Q: What is the target?

A: It is a DNA processing protein from Eubacterium, or possibly one domain of it, paired here with an 86-residue minibinder. All structures and binding outcomes come from computer prediction, not laboratory measurement.

Q: These are the starting sequences.

Target: MNSLEINRSIIALSQIKGLGRKKIGRILEEISDFNHASFMELIEIGIRLNLLSKMSPIGEFLNARIAANNILAICEHNDIQVASIYAEDFPDVLKFKEGPHLIYYKGNISALSLPKRAAVIGTRAPSEKGSAFARWAGKQLAEKDYVVISGLASGCDRAAHLGCLDAGGTTVAFLPSSILNITPKENIGLAKRIVETGGCLVSEYSSYDIANAGMFIERDRLQAAASNFVITSEFEENSGTLHTLEFANQYEKTIVSTHCIQESGITGFDALQKEHIPYRLLSEAEIINYLDEA

Binder: MSKDIFNVENFNPEELEILLDDVAYMLEFMELDLKELEILLIFLDAVEKRAEKYGDEPIGERVKELREEVKEQMAEVEERLEKEER

Predicted starting complex, target first:
């Protein structure tokens, strides 16, 4: 465990009430030399910038530091690595405006440095056709040497991961929770398989973070940002998949699906049209050609 | 306010030194009131207890030095408060 001291300090900042990703980012922008910035210097910057809602009791700062040490010890015990934006192993694809300052990962983070990366997403409750398409997409991507990116959710995510792994490929899962709290529990074995076959589990969260619905949306941005393009299977108008597609559009990533999926009777494509989000409907043969050209 | 129970049972000597660096910074660069200084005494006691488990004399000596500095600041704050009451 040769974690940079700045990594420990960022984790400690994350444990302070009211200090979220945007505020932590503003504090980090003030650092001229991350190798010599202490946790207390970061706290003083936060106070100077009025980013702490009020001066927190010093007990909170001390406990934040204690929590950070405990989080790192838990990570070490479970072979979970920690990388901040200052670390050599932090993926360049995650260095974007709304990107994380620090990630937790288990497995081969270098997969995110490979040039061919594509997301496969969709509803947690697909029809047999939607599930089959997600699995097929995962397989085809793997056969063309793409890293398959998905979120380890039920349904389409699981199908895509399995399609990739069954074809001998590499897949990365972005999680909405701690790597130690795999959701859904049915995917614990899949998570293990992803790591054992050269893939990676990636999360913005430690076991100290209490799960909430916003974390699913935050995770979705990472899937879009890390991918060259996004293939979607079935999804519904008010679903987490729509959030990922909205991020894909925001980050200028092509969205691909098929007429068969659009016509399956699941209404999410109407939401894309209403939001003026472009997408391409390709046949399976055309998708295979697209994988050679993308 | 809330009890500041500090659990450092899993900390090794290097990690304890980092925590003591935080205390030293607070004493040098922050203006602390009596309640905050009392919290530092409680924290230093927790670190000392863990350091005694290791038998680490350098950490124990540092705790003693910081505790004396806390007590000196407490005395200065109490003197200032007494003057303000007059």
């Amino acid at each position: 465990m040769n974690s940079l001291e700045i990594n420990r300090s960022i984790i400690a900042l994350s444990q302070i009430k009211g200090l979220g990703r945007k505020k932590i980012g503003r504090i980090l922008e003030e650092i001229s030399d991350f190798n010599h910035a202490s946790f207390m210097e970061l706290i003083e910057i936060g106070i100077r910038l009025n980013l702490l809602s009020k001066m927190s009791p010093i007990g909170e700062f001390l406990n934040a530091r204690i929590a950070a040490n405990n989080i790192l010890a838990i990570c070490e015990h479970n072979d979970i690595q920690v990388a901040s934006i200052y670390a050599e192993d932090f993926p360049d694809v995650l260095k974007f405006k709304e990107g994380p300052h620090l990630i937790y990962y288990k497995g081969n983070i270098s997969a995110l440095s490979l040039p061919k990366r594509a997301a496969v997403i969709g509803t947690r409750a697909p029809s047999e056709k939607g599930s089959a398409f997600a699995r097929w997409a995962g397989k085809q991507l793997a056969e063309k040497d793409y890293v398959v990116i998905s979120g380890l959710a039920s349904g389409c995510d699981r199908a895509a991961h399995l399609g990739c792994l069954d074809a001998g490929g590499t897949t990365v899962a972005f999680l909405p929770s701690s790597i130690l709290n795999i959701t859904p529990k049915e995917n614990i074995g899949l998570a293990k398989r992803i790591v054992e076959t050269g893939g990676c589990l990636v999360s913005e969260y430690s076991s100290y973070d209490i799960a909430n619905a916003g974390m699913f949306i935050e995770r979705d941005r990472l899937q879009a940002a890390a991918s060259n393009f996004v293939i979607t299977s079935e999804f519904e108008e008010n679903s987490g998949t729509l959030h990922t597609l909205e991020f894909a559009n925001q980050y200028e990533k092509t969205i691909v699906s098929t007429h068969c999926i659009q016509e399956s009777g699941i209404t999410g494509f109407d939401a894309l049209q209403k939001e003026h989000i472009p997408y391409r409907l390709l046949s399976e043969a055309e998708i295979i050609n697209y994988l050679d050209e993308a | 306010m809330s009890k500041d129970i500090f659990n450092v049972e899993n900390f090794n000597p290097e990690e304890l030194e980092i925590l003591l660096d935080d205390v030293a910074y607070m004493l040098e660069f922050m203006e602390l009131d009596l309640k905050e200084l009392e919290i530092l005494l409680i924290f230093l006691d927790a670190v000392e207890k863990r350091a005694e488990k290791y038998g680490d004399e350098p950490i124990g000596e540092r705790v003693k030095e910081l505790r004396e500095e806390v007590k000196e600041q407490m005395a200065e704050v109490e003197e200032r408060l007494e003057k303000e009451e007059r």

Where is the site?

A: On a mostly helical surface. The target's Met40, Ile58, Leu62 and Ile66 form a hydrophobic patch, bordered by its polar Glu44, Arg65, Asn69 and Asn70. The binder covers it with an early loop and its first two helices.

Q: In the first trial, how do the binder edits Leu19Arg and Tyr25Asp alter recognition?

A: Predicted recognition worsens sharply, with no reliable pose. Leu19 lies against the target's Arg65 and Ile66, where arginine could bring repulsion. Tyr25 rests on the target's Met40 and Glu41 and hydrogen-bonds to Glu44, acidic surroundings that may repel aspartate. The starting design remains the running best.

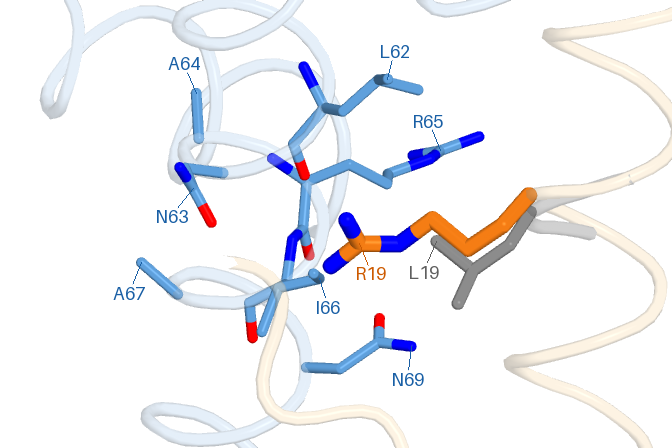
Leu19Arg, overlaid on the earlier pose near target Arg65 and Ile66, with the old side chain gray, the new orange and target residues blue. Here and below, any dashes link polar atoms that lie close in one sampled model; some don't hold up in repeat predictions, and the text doesn't count them.

Q: What consequence do Asp22Glu and Glu36Leu have?

A: Predicted binding becomes much weaker, and the binder cannot be placed confidently. In the first helix, Asp22 touches the target's Met40 and forms a salt bridge with its Arg65; a longer acid may fit poorly. In the second, Glu36 contacts the target's Ile58. Either edit could be responsible, and both are dropped.

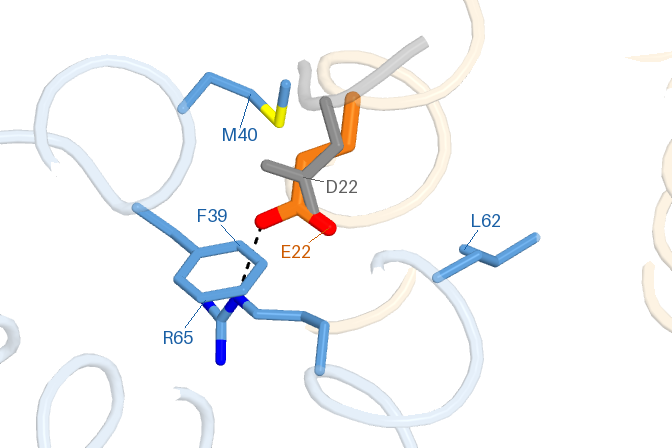
Asp22Glu beside target Met40 and Arg65.

Q: Would the Ile18Asn and Glu36Pro variant bind better or worse than the running best?

A: Neither; the prediction is about the same. Ile18 only grazes the target's Glu5, Arg8 and Arg65, and asparagine still brushes Arg65. Proline keeps the contact with the target's Ile58, which evidently does not require glutamate. The running best stands.

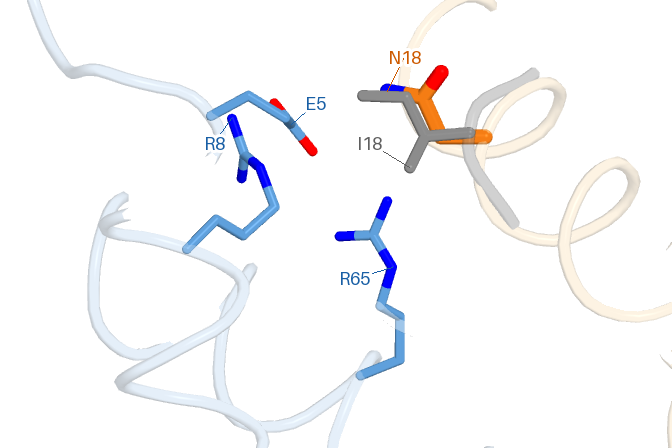
Ile18Asn near target Glu5, Arg8 and Arg65.

Q: What is the expected outcome of Phe11Arg and Glu36Thr?

A: Probably greatly diminished binding, with no dependable pose. The loop residue Phe11 leans on the target's Ile66 and Asn69, and a long, charged arginine may suit that spot badly. Threonine's effect beside the target's Ile58 cannot be separated out. Neither is kept.

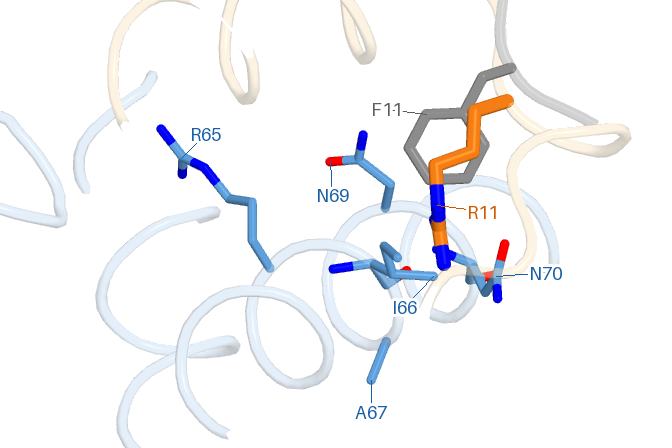
Phe11Arg, overlaid on the earlier pose near target Ile66, Asn69 and Asn70.

Q: How do Ile18Phe and Leu40Trp alter recognition?

A: Modelled recognition is far worse, and the pose becomes uncertain. Leu40 nestles against the target's Ile58, where tryptophan may be too bulky, while phenylalanine adds a ring at the interface's edge. Both are discarded.

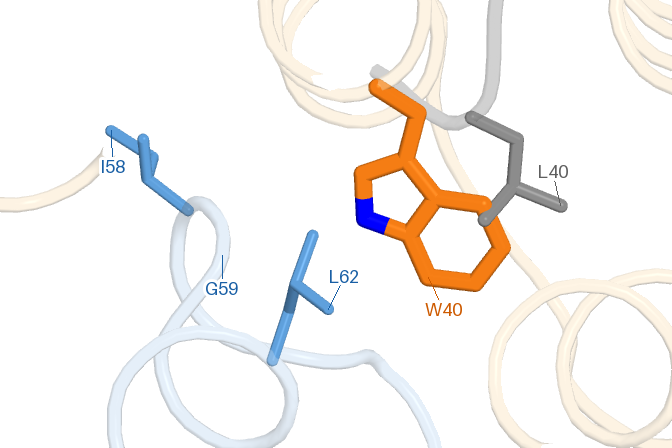
Leu40Trp near target Ile58, Gly59 and Leu62.

Q: What do Phe6Ser and Phe43Arg do to binding?

A: Predicted binding weakens, and the binder sits differently. Phe6 covers the target's Gly59, Leu62, Asn63 and Ile66, whereas serine just skims Ile58. Phe43 meets the target's Leu62; arginine instead contacts Ile58 and hydrogen-bonds to the backbone of Ser56. Losing both rings probably unseats the binder from the hydrophobic patch. The running best stays.

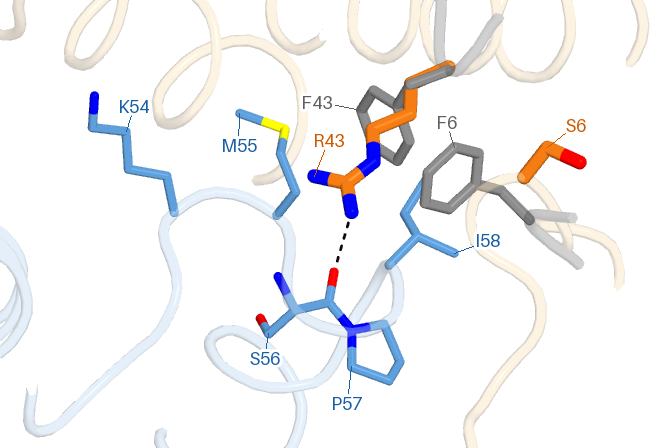
Phe43Arg and Phe6Ser, with the old binder overlaid on the new pose, near target Ser56, Pro57 and Ile58.

Q: Is the Phe11Tyr and Phe43His variant a better or worse one to order?

A: Much worse, by prediction, with no trustworthy pose. Tyrosine adds a hydroxyl to the ring by the target's Ile66 and Asn69, and histidine offers the target's Leu62 a more polar partner. Crowding or poorer hydrophobic packing could be the cause. Neither carries forward.

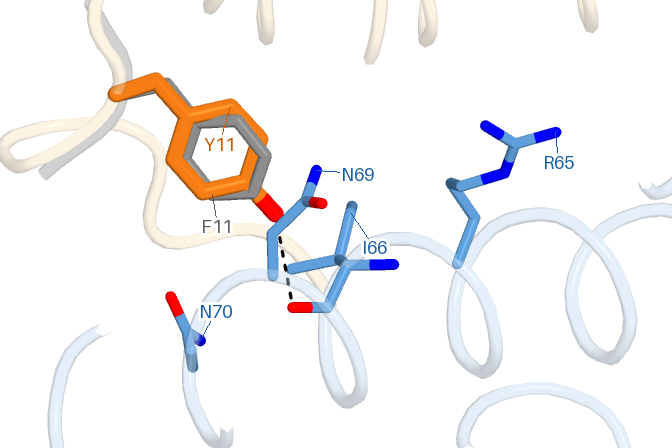
Phe11Tyr near target Ile66, Asn69 and Asn70.

Q: What is expected from Phe6His and Leu19Val?

A: Probably diminished binding. Histidine holds none of Phe6's contacts steadily, and the shorter valine keeps the target's Arg65 but loses Ile66. The binder's Glu15 and Ile18 gain contacts with the target's Asn69 and Arg8 respectively, apparently too little to offset the lost hydrophobic cover. The starting design still leads.

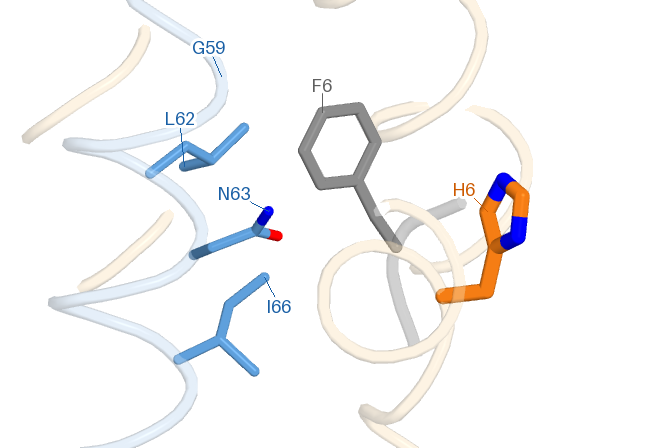
Phe6His near target Gly59, Leu62, Asn63 and Ile66.

Q: How do Met26Leu and Glu36Asp change recognition?

A: Predicted recognition improves. Met26 reaches the target's Met40, Ile58 and Leu62, while leucine touches only Met40. Aspartate stays against the target's Ile58, and the binder's Glu15 picks up the target's Asn69. These contacts do not readily explain the gain, and neither edit can be credited alone. Both enter the running best.

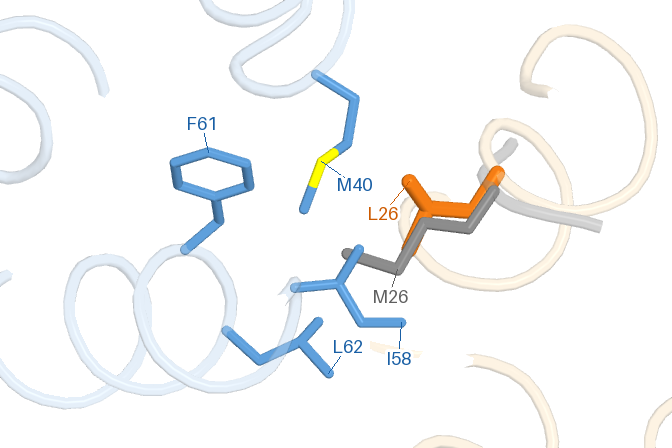
Met26Leu near target Met40, Ile58 and Leu62.

Q: What consequence do Asn7Leu and Glu15Ile have?

A: Computed binding becomes weaker. Position 7 hardly reaches the target's Ile66 with either side chain. Isoleucine at 15 still touches the target's Asn69 but loses Glu15's hydrogen bond to it, a plausible cost even though the binder's Phe11 gains contact with the target's Asn70. Both are dropped.

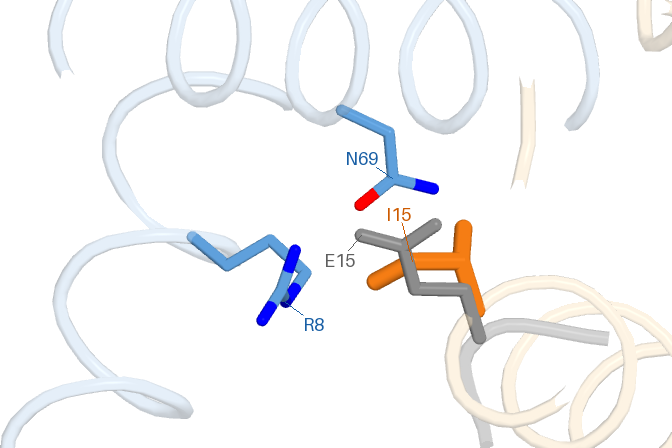
Glu15Ile near target Arg8 and Asn69.

Q: Does the Asp22Tyr and Tyr25Ile variant bind better or worse than the running best?

A: Far worse in the prediction, which settles on no convincing pose. Tyrosine cannot form Asp22's salt bridge with the target's Arg65, nor isoleucine Tyr25's hydrogen bond to the target's Glu44. Removing both links around the target's Met40 may be too much. Neither is kept.

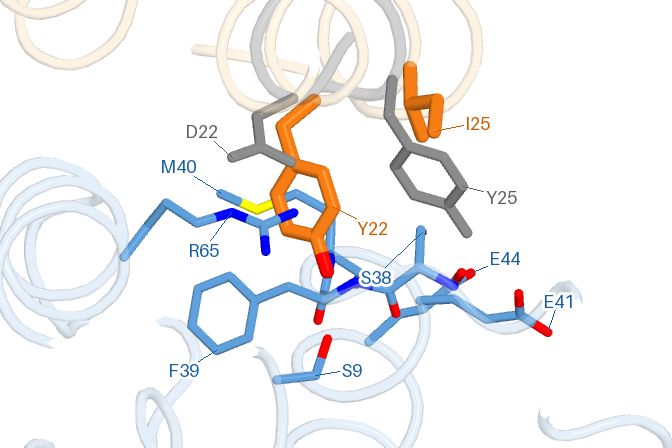
Asp22Tyr and Tyr25Ile, overlaid on the earlier pose near target Met40, Glu44 and Arg65.

Q: What is the expected outcome of Lys3Glu and Phe11Gln?

A: Probably greatly improved binding. Glutamine gives up Phe11's contact with the target's Ile66 but hydrogen-bonds to its Asn69 and Asn70; amides pair well because each can donate and accept. Backbone hydrogen bonds also appear from binder Ile5 to target Asn63 and binder Glu15 to target Asn69, and binder Ile18 settles against target Arg8. Position 3 has no steady contact before or after, so glutamine is the likelier cause, though it is not tested alone. Both join the running best.

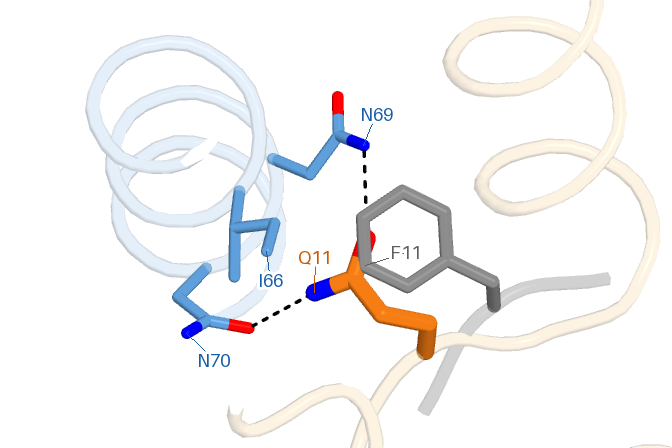
Phe11Gln beside target Ile66, Asn69 and Asn70.

Q: How do Phe29His and Lys35Arg alter recognition?

A: Predicted recognition is about unchanged. Either ring at 29 merely grazes the target's Glu44, and arginine brushes the target's Met55 where lysine has no steady contact. Both positions look peripheral. The binder's Glu15 loses its backbone hydrogen bond without evident cost. The running best stands.

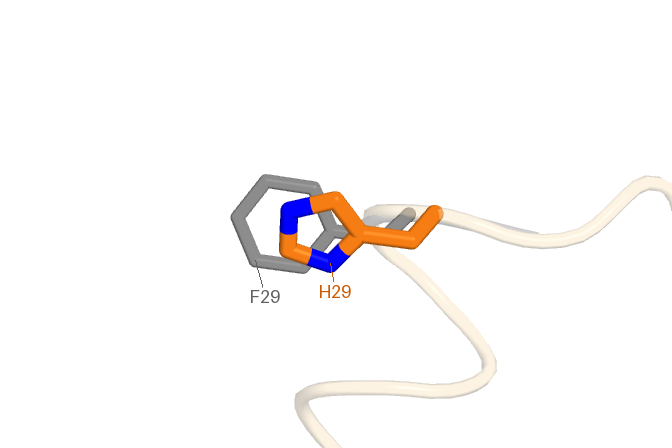
Phe29His, with no target residue close enough to be drawn.

Q: What do Gln11Met and Phe43Leu do to binding?

A: Predicted binding becomes much weaker. Methionine lies against the target's Ile66 and Asn69 without glutamine's hydrogen bonds, and leucine keeps the target's Leu62 but loses Ile66, which Phe43 now also reaches. The backbone bonds of the binder's Ile5 and Glu15 vanish, as does its Ile18 contact with the target's Arg8. These losses seem to outweigh the gains, including a salt bridge from Glu15 to that arginine. Both edits are discarded.

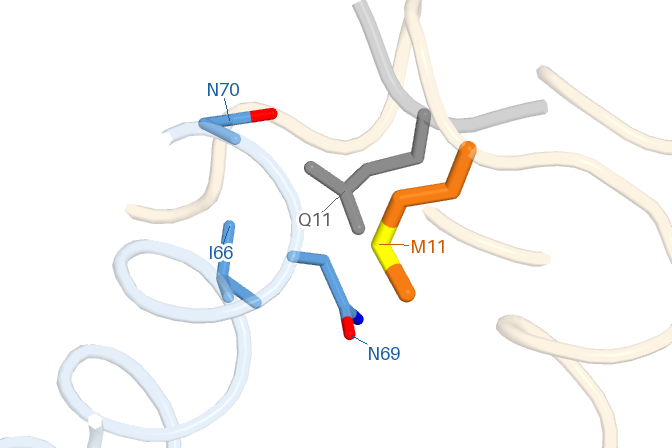
Gln11Met beside target Ile66, Asn69 and Asn70.

Q: Would the Ile18Glu and Tyr25Val variant bind better or worse?

A: Worse, as modelled. Ile18 rests on the target's Arg8 and Arg65, whereas glutamate ends up near its Glu5, where like charges may repel. Valine keeps the target's Met40 but loses Glu41 and the hydrogen bond to Glu44. Contacts shift elsewhere too, including the binder's Phe6 leaving the target's Ile66. Neither edit is kept.

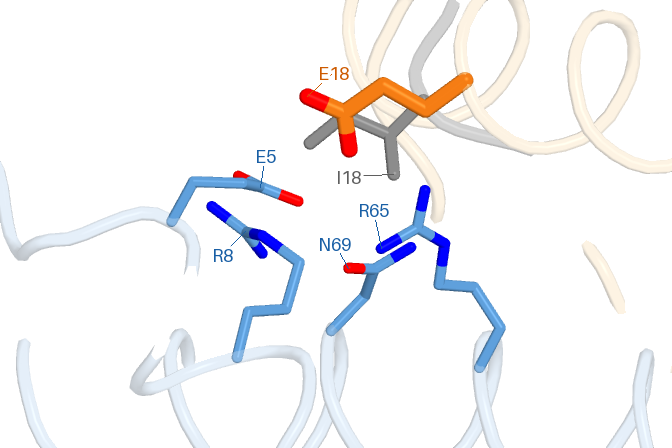
Ile18Glu near target Glu5, Arg8 and Arg65.

Q: Which design is best overall?

A: The one carrying Lys3Glu, Phe11Gln, Met26Leu and Glu36Asp. It is predicted to bind far better than the start, with a confidently modelled interface.

Final sequence: MSEDIFNVENQNPEELEILLDDVAYLLEFMELDLKDLEILLIFLDAVEKRAEKYGDEPIGERVKELREEVKEQMAEVEERLEKEER

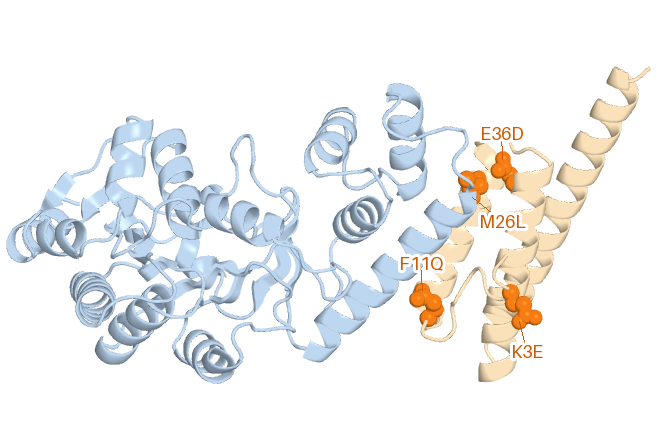
The whole final complex, target pale blue and binder pale orange, with side chains that differ from the start as orange spheres.

Q: What does this target want from a binder?

A: The predictions favor hydrophobic cover with matched polar groups around it, though paired edits leave individual roles inferred. The binder's Phe6, Leu19 and Phe43 cover the target's Leu62 and Ile66, its Ile39 and Leu40 meet Ile58, and its Leu26 meets Met40. Around them, the favored binder residues are Gln11 for the target's Asn69 and Asn70, Glu15 for Asn69, Asp22 for Arg65 and Tyr25 for Glu44.

Binder positions 29 and 35 appear tolerant, and 36 accepts aspartate or proline. The predictions argue against smaller or polar replacements at 6, 19 and 43, extra bulk at 40, acids near the target's Glu5 or Glu44, and giving up the polar links at 11, 15, 22 and 25.